Side-chain edits to a minibinder against a DinB-like protein

The target is a DinB-like domain-containing protein from Chloroflexota, possibly one domain of it: MPNSKLQTWQERLAAARRELLTLLKGLTPAQWQAPVFGEGETWTVATVVAHLAENERGMSIHVHKIRKGEPTIPDNFDLNRWNAGVIERMGEKSPEELLALLETTRAKTLEVMNTLKDEEWSLTGRHPSRGIITIEQYYETMAAHDVGHANDIRNALGGA

The starting binder has 85 residues and three helices: HELSPAEEARAQYEAAEREAREYQALVARLRAILRDNPNMSPERRREVERRIQHAQLQIMFREGALLGAYGDAFWRDLNRALGNN

Predicted structure:
Amino acid sequence: MPNSKLQTWQERLAAARRELLTLLKGLTPAQWQAPVFGEGETWTVATVVAHLAENERGMSIHVHKIRKGEPTIPDNFDLNRWNAGVIERMGEKSPEELLALLETTRAKTLEVMNTLKDEEWSLTGRHPSRGIITIEQYYETMAAHDVGHANDIRNALGGA
Amino acid sequence: HELSPAEEARAQYEAAEREAREYQALVARLRAILRDNPNMSPERRREVERRIQHAQLQIMFREGALLGAYGDAFWRDLNRALGNN
């Protein structure tokens, strides 16, 4: 029997997350601080993981707003205020805290996904870098981010 | 007339959004260059890879702001909708 969209994306998200967690749980404290992106504006493994969790949280917020027919652009967006807070937050979490953040964020993602009606998977929203995409494509993006950033981290650490 | 705070917020959001999409398109083009030129010199390959990394950082920075601009009040609303009062 064909899998439902719910079952399909639960399985795809779990598979991508398992590969990421296997990588992260094998890292030393020094490797968590290793640079992944940039010169001078260095994003470490820790920073990339914090970003991944925060992006997932934001995409789950988008799914919720799309279902309510609400716009995804906030009335009070202030890029400078947000960026100042982001830098502080990214610099403060231990590997254990980051792993917990991935877990609690994913739990909320799955909770939202479990409430989707069949017809809602095709509703569309405005994703910042992908444009107008469906709720299903939001989950595809989450899985792709797990895989993509696992690859970024492996490459930065010399293919480990 | 001057933009209202809400109009200013929307303009800032849309500018950051546009920039993220432009960097995403650049990443796609640079990756195509790597794929289509497997025999490029090691120096050229490193230059293209550095450009990809810089563009990815610009995307990630903007996406963080664009996806995370919601405060704790939103999480309370989400939890109410899920029945998690």

Binder helix 1 lies against two target loops, one carrying I73, P74 and F77, the other P128 and S129. Helix 2 runs from the target's aromatic F37 and W43, past W82, to I61 and H62. Helix 3 meets a helical patch around target K65, K108 and V112. All structures and binding effects here are computed, and only experiments could confirm them. Each round edits the parent, the best design so far.

Round 1, Q12G, leaves predicted binding about the same. The helix 1 glutamine rests on target F77 and hydrogen bonds to the backbone of target L79, while glycine only grazes F77. New contacts from binder A16, F61 and A65 to the same residues may compensate. The parent keeps Q12.

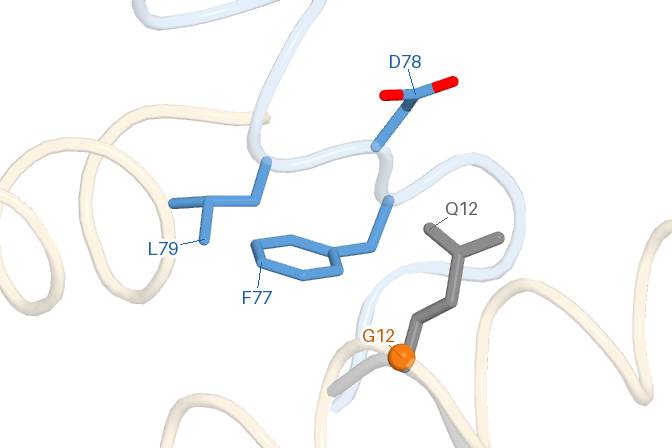
Q12G beside target F77 and L79, with the old side chain gray, the new one orange and target residues blue. Here and below, any dashes link polar atoms that lie close in one sampled model; only those that persist from model to model count as bonds in the text.

In round 2, Y70F comes out level in the prediction and is set aside. Removing the hydroxyl at the end of helix 2 costs a hydrogen bond to the backbone of target T72, but the ring stays against target I61, H62 and K65. That bond appears dispensable.

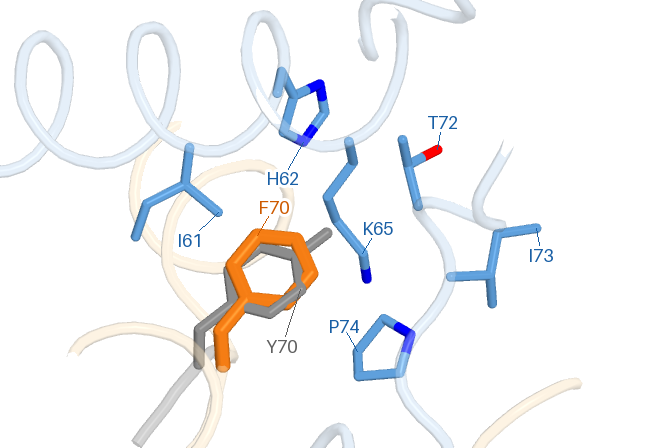
Y70F among target I61, H62, K65 and T72.

Round 3, D72K, matches the parent in silico. Neither side chain at this helix 3 position makes lasting contact with the target, which probably explains why reversing the charge matters so little. D72 stays.

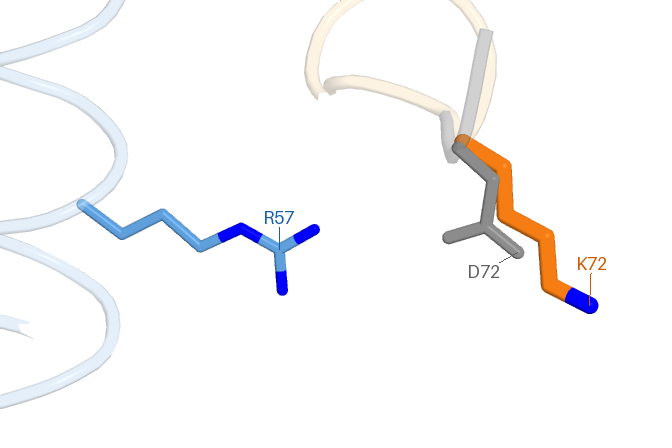
D72K with target R57.

Round 4 tries F74V/W75S, with no real change in predicted binding. On helix 3, valine keeps the phenylalanine's contact with target K65 but loses I61. Serine only brushes the surface where tryptophan lay against target R57 and K108. Both large rings seem expendable, though neither edit is kept.

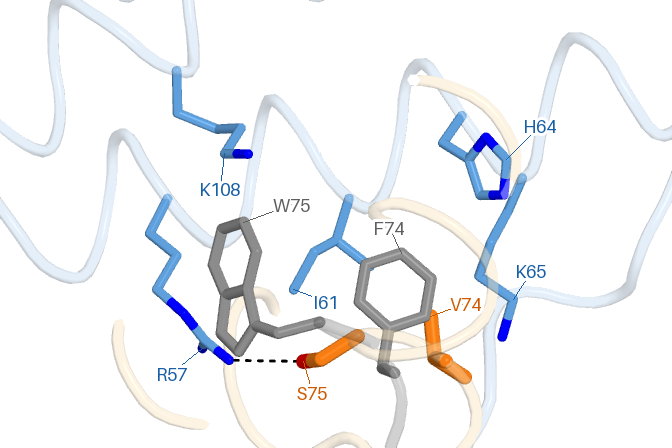
F74V/W75S near target R57, I61, K65 and K108.

Round 5, E8R/Y70F, gives a comparable predicted binder, so the starting design remains the parent. Binder position 8 is off the interface with either charge. F70 again gives up the hydrogen bond while staying packed, here against target I61, K65, T72 and P74.

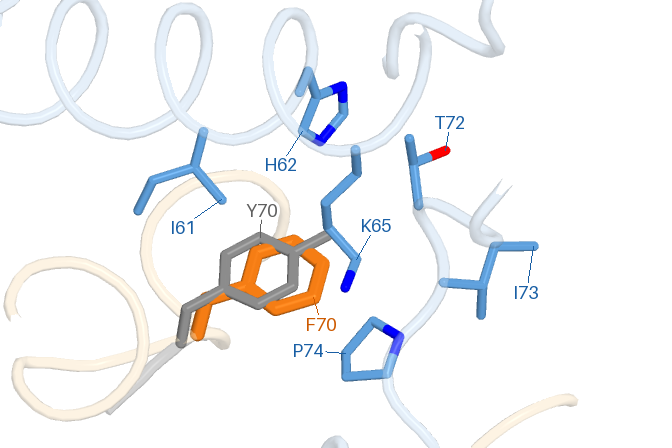
Y70F with target I61, K65, T72 and P74.

In round 6, A16V/A20I is predicted to bind more tightly. Both helix 1 alanines make little or no contact, whereas V16 reaches target L79 and I20 covers target P128 and S129. Binder Q24 also gains a hydrogen bond to the S129 backbone, although binder E17 loses its packing nearby. Larger hydrophobic side chains plausibly fill space that a methyl group leaves open, but their separate shares are unknown. Both edits enter the parent.

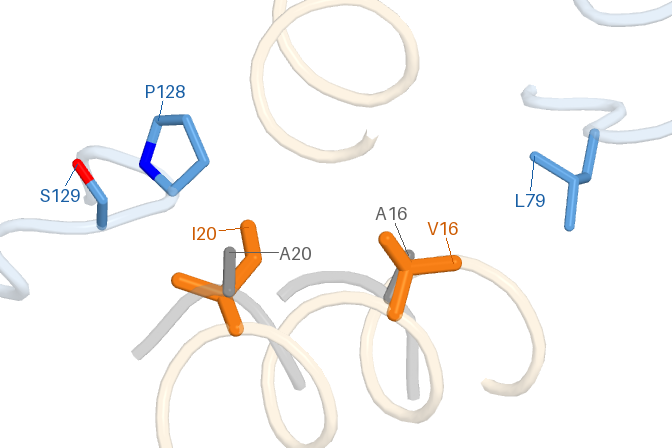
A16V/A20I facing target L79, P128 and S129.

Round 7, E63M/Y70I, performs like the new parent in silico and is dropped. Methionine trades the glutamate's hydrogen bond to target S129 for contact with P128, which binder I20 loses. In this parent's model Y70 merely skims target R57, while isoleucine settles against target I61, H62, T72 and P74. Gains and losses may cancel.

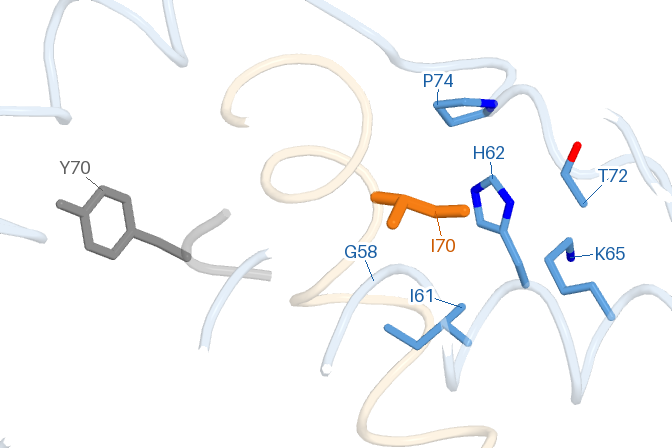
Y70I near target I61, H62, T72 and P74, with the old binder superimposed on the new pose.

Round 8 brings L67F/Y70F, and the prediction hardly moves. F67 occupies the leucine's site among target N55, G58, M59, H62 and P128 and extends to H127. F70 lies against the target's I61 patch, and binder I20 again loses P128. There seems to be room for a ring at 67, but the pair is not retained.

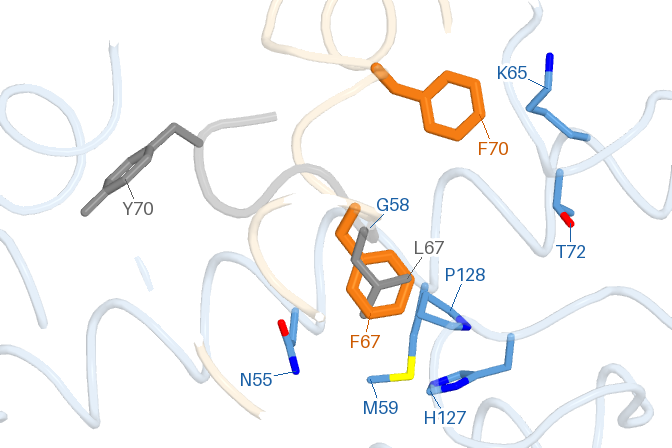
L67F/Y70F with target N55, M59, K65, T72, H127 and P128.

In round 9, Y13L/Y70Q is a far poorer predicted binder and is rejected. Leucine keeps the tyrosine's contacts with target I73 and F77 but loses P74, and the salt bridge from binder E14 to target R126 disappears. Q70, replacing a loosely placed tyrosine, touches target I61 and hydrogen bonds to the T72 backbone. Position 13 may need a flat ring, or a polar amide may suit the largely hydrophobic patch at 70 poorly. This pair cannot separate the two.

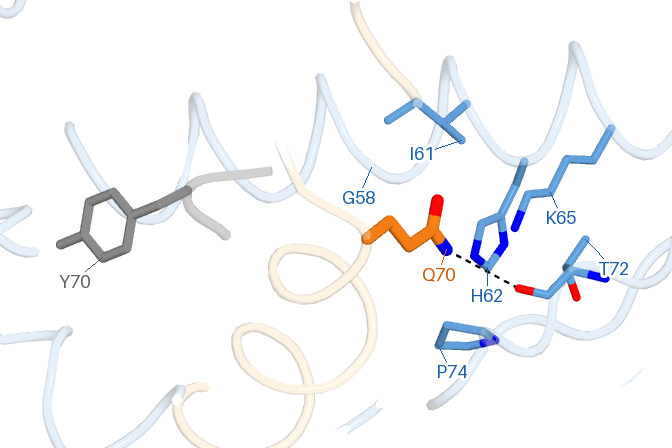
Y70Q near target I61 and T72, with the old binder superimposed on the new pose.

Round 10, Q12M, ties with the parent in the prediction. Methionine lies against target F77 and L79, so nonpolar contact may stand in for the glutamine's hydrogen bond to the L79 backbone. Q12 remains.

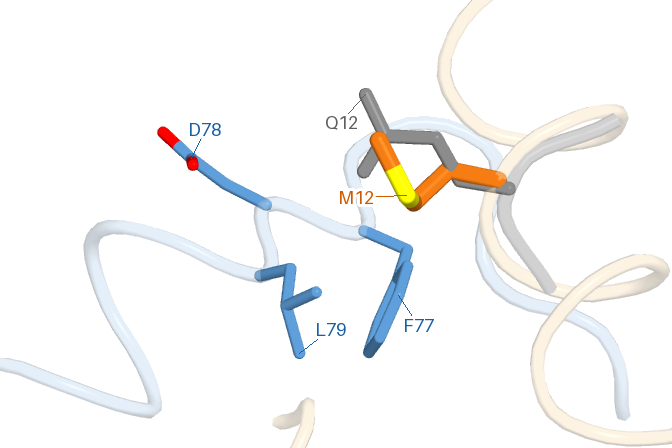
Q12M beside target F77, D78 and L79.

Round 11, Q56R/L82V, outperforms the parent in silico. On helix 2, Q56 has no stable partner in the parent, while the longer, positively charged arginine forms a salt bridge with target D152. On helix 3, valine only lightly touches target K108 and E111, where leucine was packed. The salt bridge is the more obvious explanation, although neither edit is tested alone. Both are carried forward.

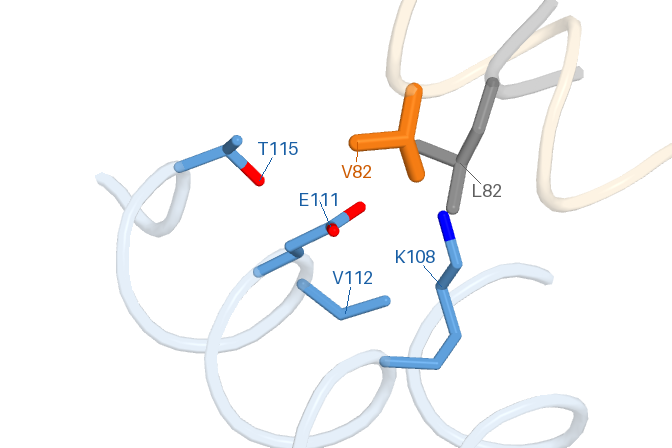
L82V opposite target K108, E111, V112 and T115.

In round 12, G64N is predicted to bind about as tightly as the parent. The glycine's backbone hydrogen bonds to target W82, whereas asparagine bonds to target H51 and leans on both H51 and W82. The cost of burying a polar group may offset the added contact. G64 stays.

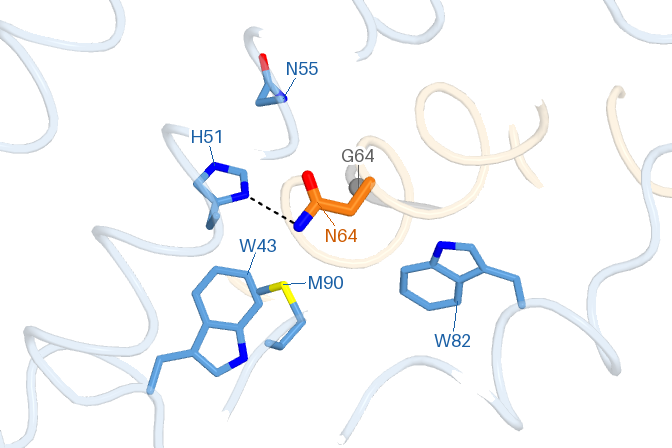
G64N among target W43, H51, N55 and W82.

Round 13, N79D/V82L, also comes out even in the prediction. Aspartate turns a hydrogen bond with target K108 into a salt bridge, and leucine restores firm contact with target K108, E111 and V112. Elsewhere, contacts with target E41 and R57 are lost. A new charge pair evidently does not guarantee a gain, and the parent is unchanged.

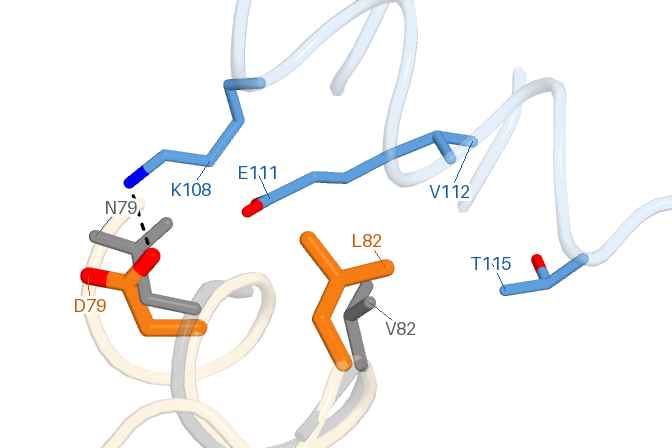
N79D/V82L with target K108, E111 and V112.

Round 14, F74G, comes out ahead in the prediction and joins the parent. The phenylalanine sits against target I61 and K65, while glycine scarcely reaches I61. Binder F61 gains contact with target V86 and binder V82 with target E111, though G64 loses its bond to target W82. The local contacts do not explain the gain. Removing the side chain, or freeing the backbone near the start of helix 3, may let the helices settle differently, in a way that valine alongside W75S did not.

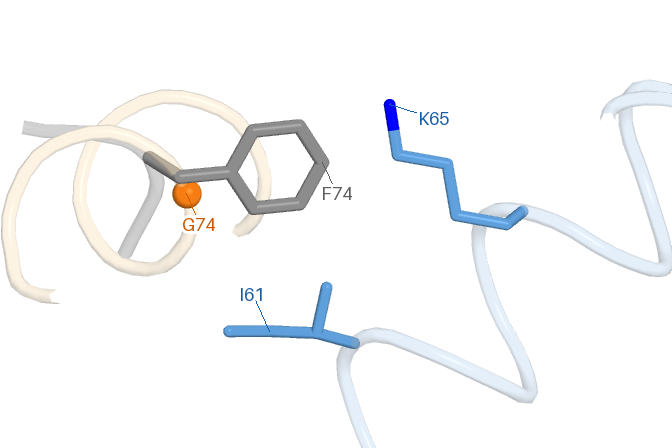
F74G beside target I61 and K65.

In round 15, Y13H/F61Y is an equivalent predicted binder and is not kept. At binder position 61, the ring moves from target W82 and V86 to E41 and W43. Histidine holds target I73 and F77 but loses P74, and the salt bridge from binder E14 goes too. Those same losses occur in round 9, so they alone are unlikely to explain that large drop. Histidine's flat ring may preserve something that leucine cannot.

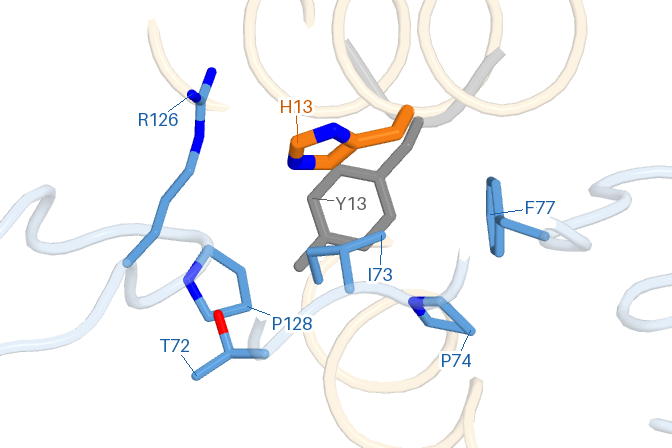
Y13H with target I73, P74, F77 and R126.

Round 16, L57Y/Y70F, makes no appreciable difference in silico. Y57 meets the same target rings as leucine, F37 and W43. Y70, well seated in this parent, hydrogen bonds to the backbone of target P71 and T72. Phenylalanine gives up those bonds and adds contact with target H62 and I73, apparently an even trade. The parent stands.

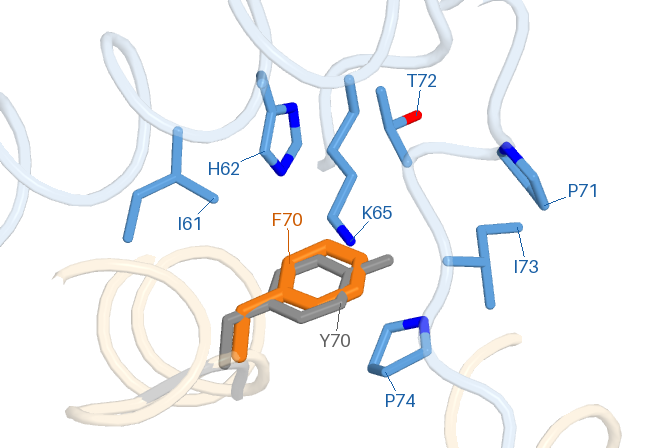
Y70F among target I61, H62, P71, T72 and I73.

Round 17 tests R10V/Q12A, and predicted binding holds steady. Valine removes a positive charge close to target R126 but hardly touches the target itself. Alanine keeps the contact with target F77 without the glutamine's hydrogen bond. Either both effects are small or they offset each other, and neither edit is adopted.

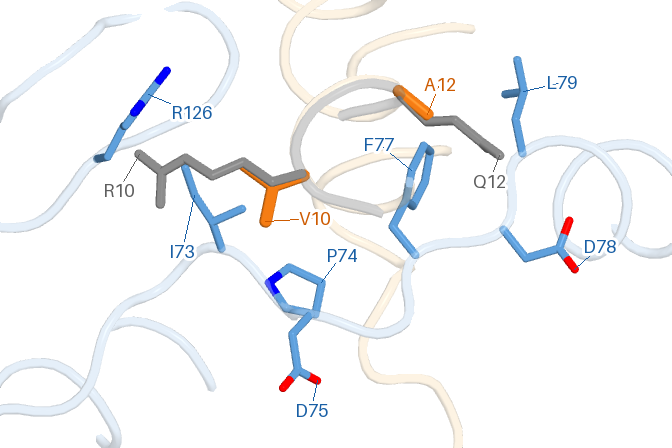
R10V/Q12A near target I73, P74, F77, L79 and R126.

In round 18, V82F finishes level with the parent in the prediction, so V82 stays. The ring keeps the valine's contacts with target E111 and V112 and adds T115, while binder E63 loses its hydrogen bond to target N55. Extra bulk at this end of helix 3 seems to bring no net benefit.

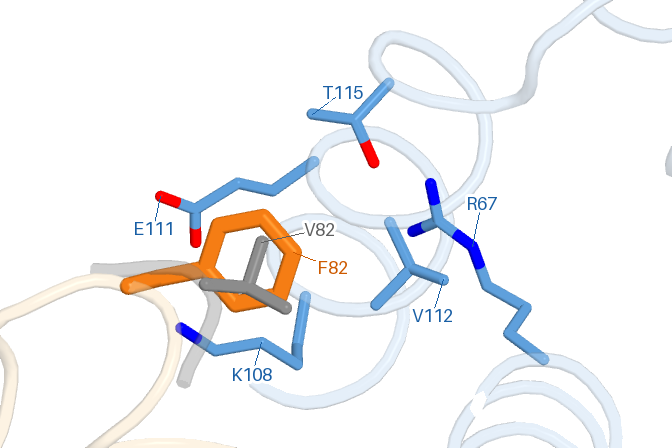
V82F opposite target E111, V112 and T115.

The best design is the one from round 14, which carries A16V/A20I/Q56R/F74G/L82V and is a far better predicted binder than the start, with a confidently modelled interface. Its sequence is: HELSPAEEARAQYEAVEREIREYQALVARLRAILRDNPNMSPERRREVERRIQHARLQIMFREGALLGAYGDAGWRDLNRAVGNN

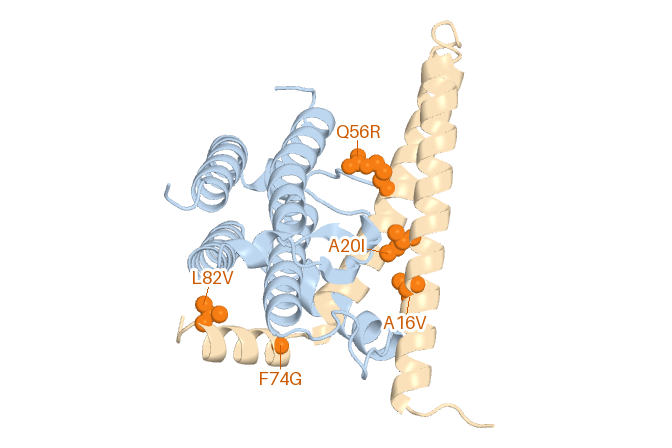
The whole final complex, with the target pale blue, the binder pale orange and side chains that differ from the start as orange spheres.

Against this target, the predictions favor a broad hydrophobic face with polar partners around it. On helix 1, that means a ring at 13 against target I73 and F77, and branched hydrophobic side chains at 16 and 20 to reach target L79, P128 and S129. On helix 2, L57 and M60 cover target F37 and W43, F61 and A65 meet target W82, and L66 and L67 meet target P128, although 60, 65 and 66 are never varied. Arginine at 56, favored together with valine at 82, pairs with target D152. Position 70 accepts tyrosine, phenylalanine or isoleucine, so it appears to need no hydroxyl.

On helix 3, the predictions prefer glycine to phenylalanine at 74, with L78 and V82 providing hydrophobic contact around target V112. They give no reason to enlarge residues 57, 67 or 82, which already touch the target, and they are largely indifferent to the side chains tried at 12. The combination to avoid is leucine at 13 with glutamine at 70, which removes both aromatic rings flanking the target's P74 loop.